# Side-chain changes in a minibinder for an LptE family protein

## The starting design

The starting design was a helical minibinder of 67 residues, modelled against an LptE family protein from Prosthecochloris. All structures and outcomes described here are computer predictions, untested by experiment.

Target sequence: MNRLAALPIMLCMLMLMQGCYSFHGGSVPAHITTVAVPLFEDRTGAGVSQLTVDFTEQLIRHIEARSRLQVGPNRDRTDAVVEAEMTSFTDESSQLSSETERALTNRITIVVHARFLDNTTRKPLFPRTSFTGFADYASGDFPGQQKAIDAAVDQITEDLFNRMISIW

Starting design: SDDDDERKRRRSRRLLEKRLSELSDAKSPEEIIRVVQEFKKDLKKLGDPSGKYYLRTFLFQAARKLQ

Structure prediction before any mutation:
């Protein structure tokens, strides 16, 4: 007699189905399966154009590792496109010694503006939105400066990716 | 000048988009390599100081297609 065993199994399946329909991980509309990620623009004027490639490659890796979307190279043939530009890059003092007025820490701050466009409906999935990343490093610590830049890039690509997959 | 640099950047980005379309249509590793070589030649002709960044992103896409 399996009526008592069937109830736990049914409840488990319902819990699994509830998990399958959860929106906490986010999802793009079902009709979008391919996305283009054109090279990020550098609009900062700060001589950091190499970061545009880092942003582009890292975002592509997030999309392909953490979603069902496939990145295609041709923006005219994908279901959607993310267009992004780096609009600000600064490296400024963030804390000073009260005794000497010398910088103790510096802050890297990067701003990216991005939009996500649905090629199939011709409507934006989200409009031009700003994404900011920042990290501090000890003044004069050049390896720390690079780590701070990397952290700011990681913050932005993580936030941009999460925004892309949580539009519903 | 700033206007000349902006015109070069627009041309470089249009060229990148054209070559990415050709990369998307490539059916064989040999065709992919040909498109890469043609893009390198195009970038040299344009003389855009940012050409190396366009080439890097193109090679990234080409390598993914070869996998």

The binder met the target with its first and third helices. Helix 1 lay along target loops, where binder Arg13 reached target Leu39 and Glu41, and binder Leu20 and Asp25 reached target Pro73 and Arg77. Helix 3 lay against the target helix running from Ser49 to Glu64, and also touched target Leu39 and Pro73.

Each candidate was made from the best design so far and compared with it. Changes always refer to the binder, and target residues are marked as such.

## R13E+L20E

In helix 1, Arg13 formed a salt bridge with target Glu41 and a hydrogen bond to the backbone of target Leu39, while Leu20 rested on target Pro73. The R13E+L20E variant was predicted to bind far worse, and it could not be placed reliably on the target. A negative charge facing target Glu41 and a charge on a nonpolar contact were both plausible causes, but they were not tested separately.

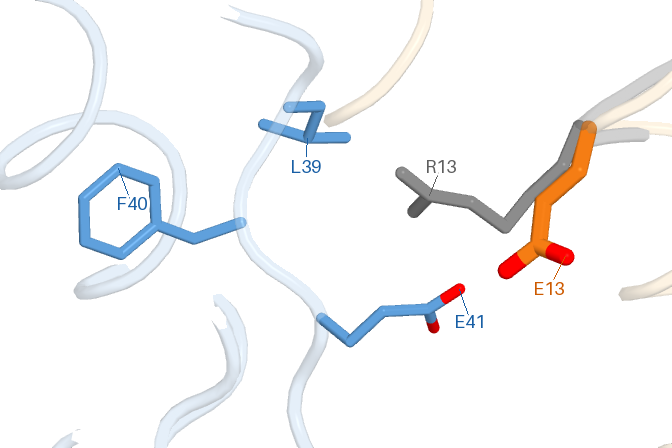
R13E, laid onto the earlier design's pose, near target Leu39, Phe40 and Glu41, with the old side chain gray, the new one orange and target residues blue. Only one of the repeated predictions is pictured each time, with dashes for its possible hydrogen bonds; the description keeps to bonds found in a majority of the models.

## L15A

Leu15, in helix 1, had no lasting contact with the target. For L15A, the prediction was a large regression from the starting design. The complex no longer had a dependable arrangement. Interface contacts did not explain this, although the leucine may have helped hold the binder's helices together.

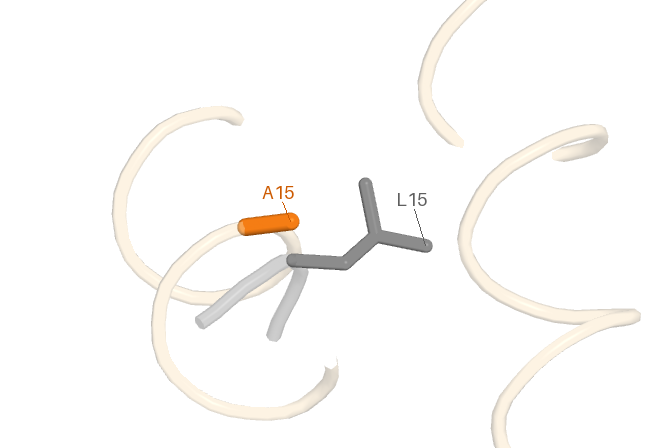
L15A, with no target residue near enough to draw.

## S24A+D25N

Ser24 of helix 1 grazed target Pro73, Asn74 and Arg77, and Asp25 formed a salt bridge with that arginine. Together, S24A+D25N pushed predicted binding downward and left the binder's placement uncertain. Asparagine lacks the charge needed for a salt bridge, which may have mattered, but so may the lost serine hydroxyl.

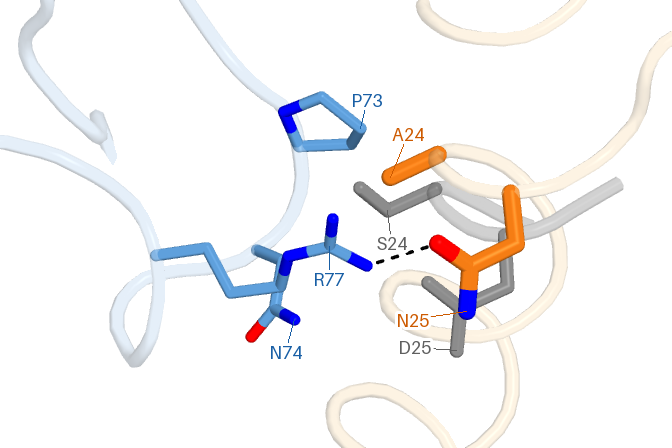
S24A and D25N near target Pro73, Asn74 and Arg77.

## S50E

Ser50, in the loop before helix 3, made no persistent target contact. The S50E variant was predicted to bind better and became the best design so far. Glu50 formed a hydrogen bond with target Ser49, probably because its longer side chain could span the gap. That bond apparently outweighed any repulsion from nearby target Asp42.

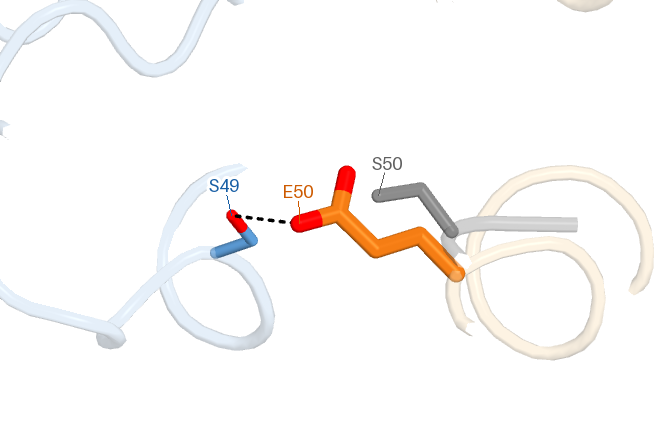
S50E beside target Ser49.

## E6L+R56K

Glu6 of helix 1 brushed target Arg43. Arg56 of helix 3 lay against target Val53 and formed salt bridges with target Asp54 and Glu57. The prediction for E6L+R56K was a regression, so the pair was dropped.

Leu6 made no regular contact, and Lys56 kept only the contact with target Val53. Arginine's broad charged group may be better at engaging two carboxylates, though E6L could also have contributed.

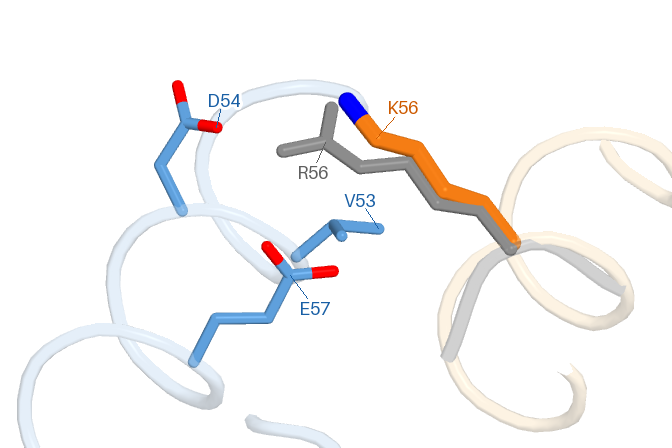
R56K near target Val53, Asp54 and Glu57.

## T57Y

Thr57, in helix 3, touched only target Leu39. T57Y pushed predicted binding sharply upward and was carried forward alongside S50E.

Tyr57 lay against target Leu39 and Thr56 and formed a hydrogen bond to the backbone of target Val37. Binder Arg13 also gained a bond to the backbone of target Phe40. The tyrosine probably served two purposes, with its ring covering nonpolar surface and its hydroxyl reaching a polar backbone group.

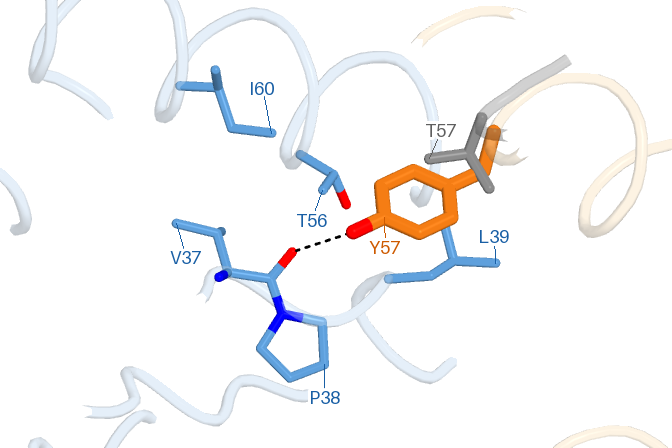
T57Y among target Val37, Pro38, Leu39, Thr56 and Ile60.

## E50I

Glu50 was hydrogen-bonded to target Ser49 and sat close to target Asp42. With E50I, the binder was expected to bind worse, so glutamate stayed. Ile50 only skimmed target Ser49, and binder Arg13 lost its bond to target Phe40. Removing the like charge apparently did not compensate for losing the hydrogen bonds.

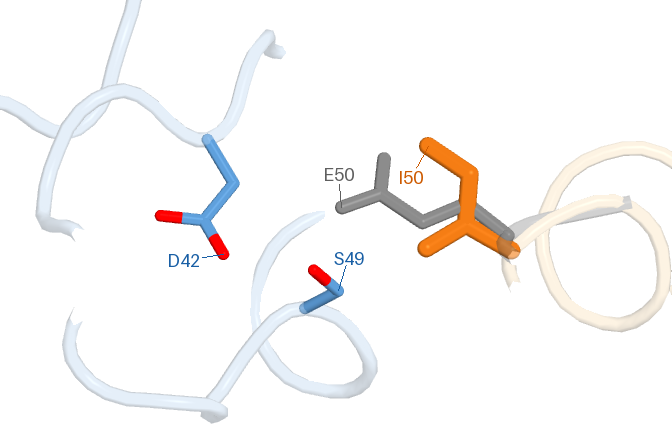
E50I near target Asp42 and Ser49.

## Y57W

Tyr57 touched target Leu39 and Thr56 and bonded to the backbone of target Val37. For Y57W, the computed outcome was a large regression.

Trp57 additionally reached target Glu57 and Ile60, but lacked the backbone bond. Binder Leu20, Ser21 and Phe60 lost contacts with target Pro73, Asn74 and Ile60, respectively. The bulkier ring may have shifted the binder, showing how a side chain can touch more while the whole interface suffers.

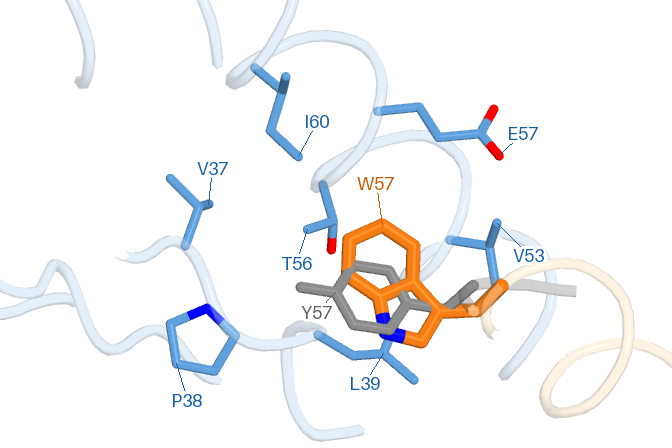
Y57W among target Val37, Leu39, Thr56, Glu57 and Ile60.

## E17Y

In the best design so far, Glu17 of helix 1 formed a salt bridge with target Arg75. E17Y drove predicted binding steeply downward. Tyr17 met target Pro38 instead, while binder Glu6 lost a salt bridge to target Arg43 and binder Arg13 stopped lying against target Leu39. The new ring contact was probably a poor exchange for these interactions.

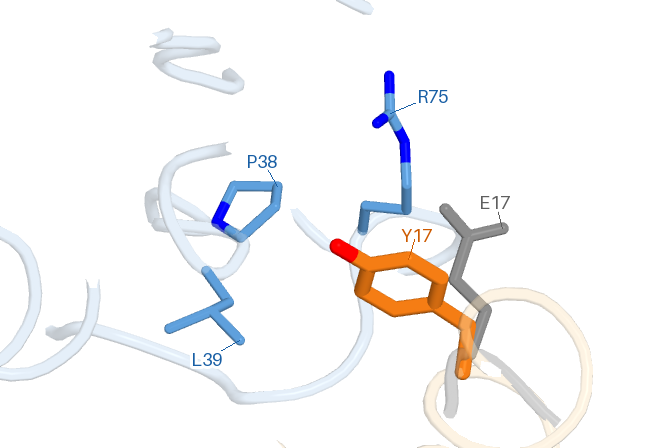
E17Y near target Pro38, Leu39 and Arg75.

## R56S+Y57H

Arg56 paired with target Asp54 and Glu57, and Tyr57 bonded to the backbone of target Val37. The R56S+Y57H variant was predicted to bind far worse. Ser56 made only glancing contacts with target Val53 and Glu57. His57 still touched target Leu39 and Thr56 but lacked the backbone bond. Both side chains were probably too short for the original polar partners, and either could have caused the decline.

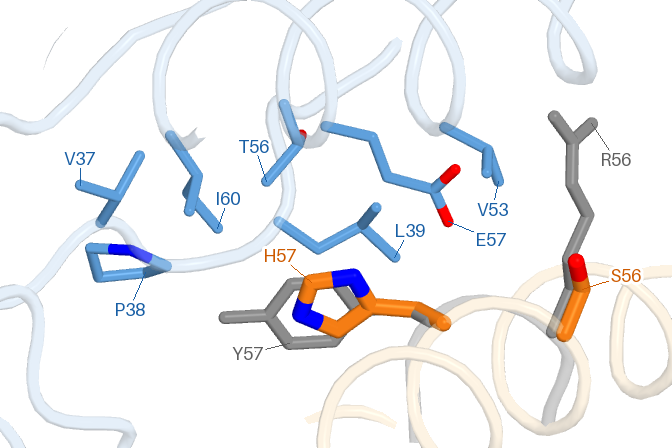
R56S and Y57H near target Val37, Leu39, Val53, Thr56 and Glu57.

## D25E+R64F

Asp25 paired with target Arg77. Arg64, late in helix 3, lay on target Ile60, formed a salt bridge with target Glu64 and bonded to the backbone of target Val71. The prediction for D25E+R64F was a regression.

Glu25 kept its salt bridge. Phe64 touched target Ile60 and Glu64 but could make neither polar interaction, a likely cost. Binder Glu6 and Glu17 also lost their salt bridges.

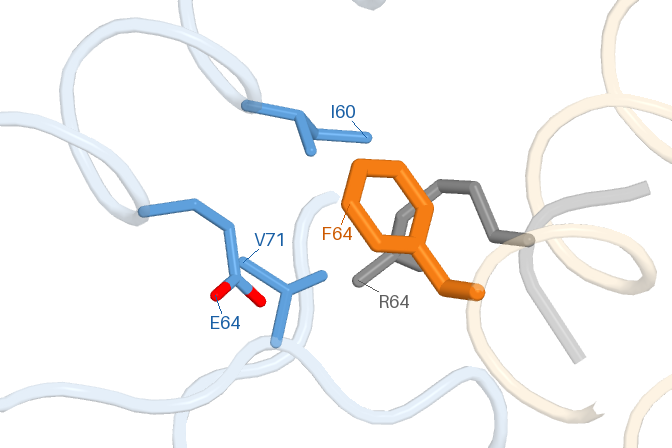
R64F near target Ile60, Glu64 and Val71.

## D25E+R64K

This candidate again replaced Asp25, the partner of target Arg77, and Arg64, which engaged target Ile60, Glu64 and Val71. D25E+R64K left predicted binding about where it was, and the pair was not kept.

Glu25 and Lys64 both preserved their salt bridges, although the bond to target Val71 disappeared. This candidate differed from the previous one only at binder position 64, isolating an advantage of lysine over phenylalanine, most likely its positive charge.

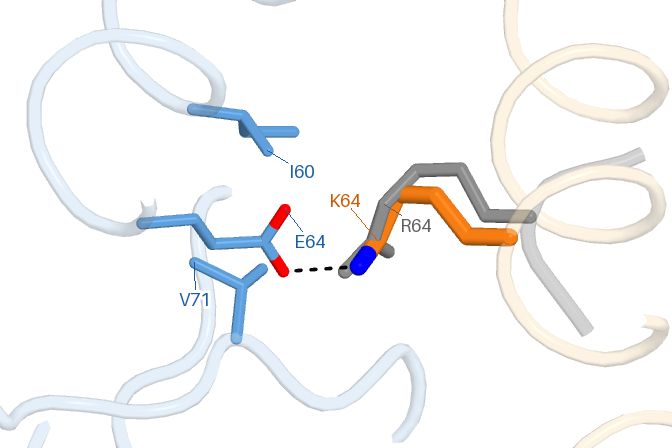
R64K near target Ile60, Glu64 and Val71.

## Y53G

Tyr53, in helix 3, covered target Ser49, Gln50 and Val53. The Y53G variant was expected to bind worse. Gly53 retained only a faint contact with target Val53. Losing the ring probably uncovered this patch, and glycine's flexibility may also have weakened the helix.

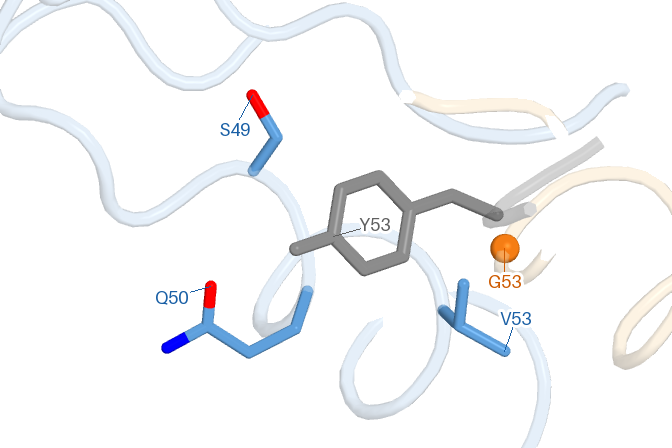
Y53G near target Ser49, Gln50 and Val53.

## Y57I

Tyr57 combined contacts to target Leu39 and Thr56 with its bond to the backbone of target Val37. For Y57I, the prediction was a large regression. Ile57 touched target Leu39, Val53 and Thr56 but had no polar group to offer. Nonpolar contact alone seemed insufficient: threonine, tryptophan, histidine and isoleucine all reached target Leu39, yet only tyrosine made the backbone bond.

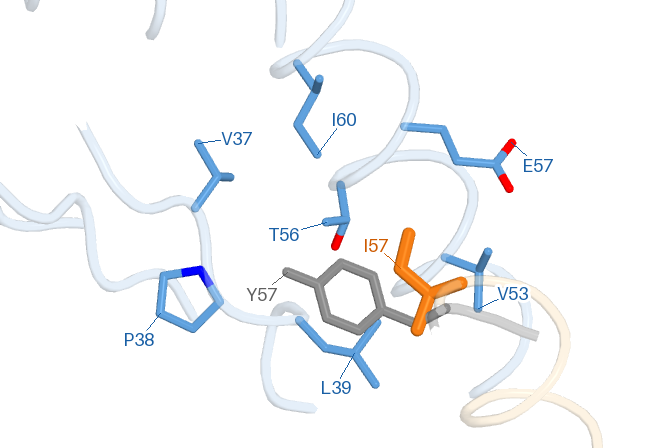
Y57I among target Val37, Leu39, Val53 and Thr56.

## E6A+F60I

Glu6 now formed a salt bridge with target Arg43, and Phe60 of helix 3 lay across target Glu57 and Ile60. E6A+F60I pushed predicted binding far downward. Ala6 had no lasting partner, Ile60 of the binder touched only target Glu57, and binder Glu17 lost its salt bridge. Both the missing charge and the missing ring could have contributed.

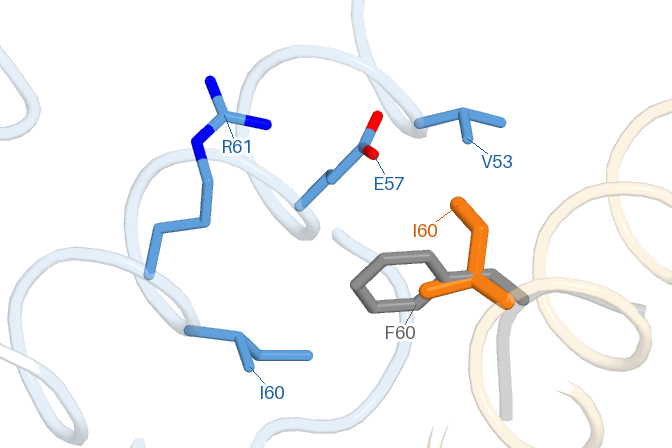
F60I near target Val53, Glu57, Ile60 and Arg61.

## F60A+R64K

Phe60 and Arg64 both touched target Ile60, with Phe60 also meeting target Glu57 and Arg64 engaging target Glu64 and Val71. The F60A+R64K variant was predicted to bind far worse.

Ala60 made no regular contact. Lys64 kept both polar interactions but no longer lay on target Ile60. Since R64K had been tolerated alongside D25E, the lost ring was the likelier cause, although F60A was never tried alone.

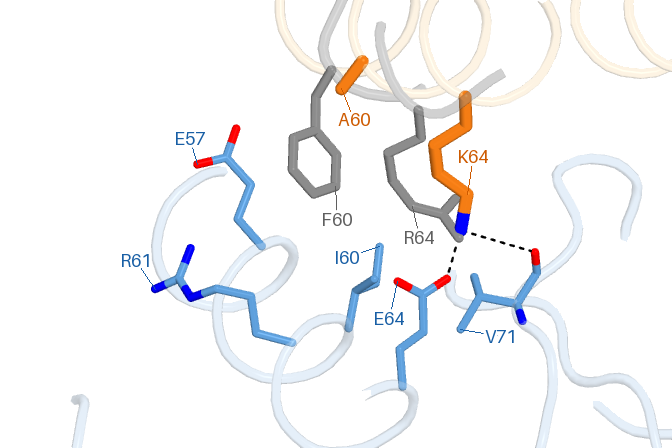
F60A and R64K near target Glu57, Ile60, Glu64 and Val71.

## E50P

Glu50 linked the binder's loop to target Ser49, close to target Asp42. For E50P, the computed outcome was a large regression. Pro50 had no stable target contact, and binder Glu6, Arg13 and Glu17 each lost a polar interaction. Besides removing the hydrogen bond, proline may have constrained the loop and altered how the helices sat.

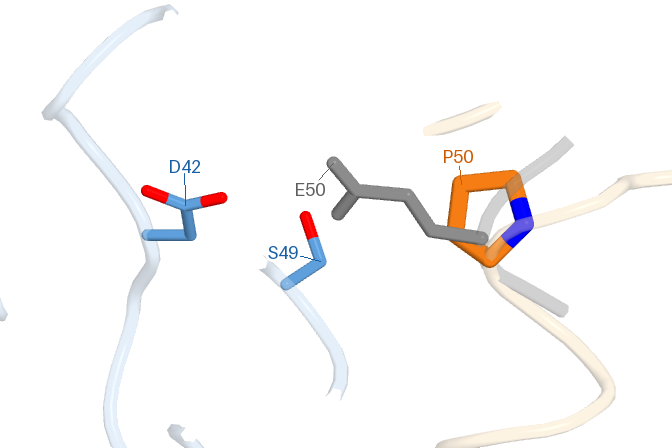
E50P near target Asp42 and Ser49.

## Y54F+Q61L

In helix 3, Tyr54 rested on target Leu39 and Gln61 on target Pro73. Y54F+Q61L moved predicted binding upward, and both changes were carried forward.

Phe54 and Leu61 kept the same partners. Binder Phe60 gained a contact with target Arg61, while binder Arg64 came close to that residue's like charge. Binder Glu17 lost its salt bridge, and Arg13 lost some contacts. Removing polar groups from two nonpolar contacts may have made them easier to bury, but neither change could be credited individually.

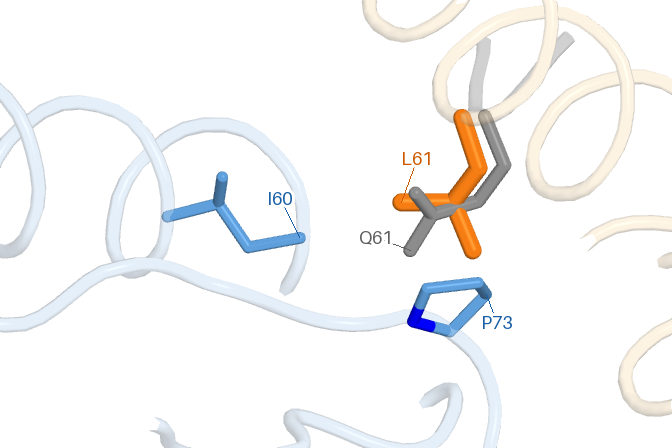
Q61L near target Ile60 and Pro73.

## R34A

Arg34, in helix 2, had no persistent contact with the target. The R34A variant was predicted to bind about the same and was not kept. Ala34 likewise had no target partner, consistent with a position that contributed little to the interface.

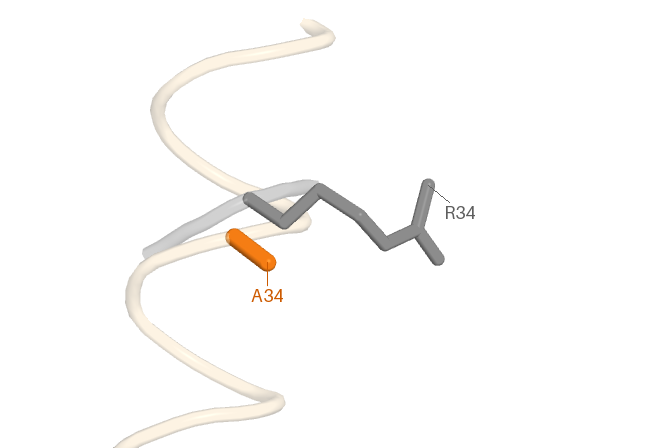
R34A, with no target residue within drawing range.

## The final design

The best design overall carried S50E+Y54F+T57Y+Q61L. It was predicted to bind far better than the starting design, and its interface was modelled with confidence.

Final design: SDDDDERKRRRSRRLLEKRLSELSDAKSPEEIIRVVQEFKKDLKKLGDPEGKYFLRYFLFLAARKLQ

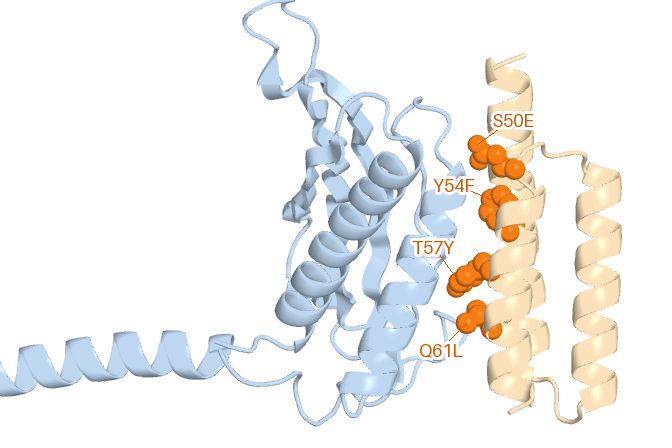
The final complex, with the target pale blue, the binder pale orange and the side chains that differ from the start as orange spheres.

## What this target wants from a binder

The predictions favored helix 3 as the core of the interface. The clearest preference was for tyrosine at binder position 57, covering target Leu39 and Thr56 while bonding to the backbone of target Val37. Around it, they favored aromatic rings at binder positions 53 and 60, over target Val53 and Ile60. Binder Phe54 and Leu61, facing target Leu39 and Pro73, were favored as a pair.

Polar interactions surrounded this core. The predictions favored binder Glu50 for reaching target Ser49, and arginine or lysine at binder position 64 opposite target Glu64. With less certainty, because the changes came in pairs, they favored binder Arg56 against target Asp54 and Glu57, Arg13 against target Glu41, Leu20 on target Pro73, and an acidic residue at position 25 near target Arg77.

The changes to avoid, according to these predictions, were tryptophan or isoleucine at binder position 57, isoleucine or proline at 50, tyrosine at 17, and shrinking the aromatic side chains of helix 3. Trimming binder Leu15 was also costly in the model, a reminder that a residue can matter without touching the target.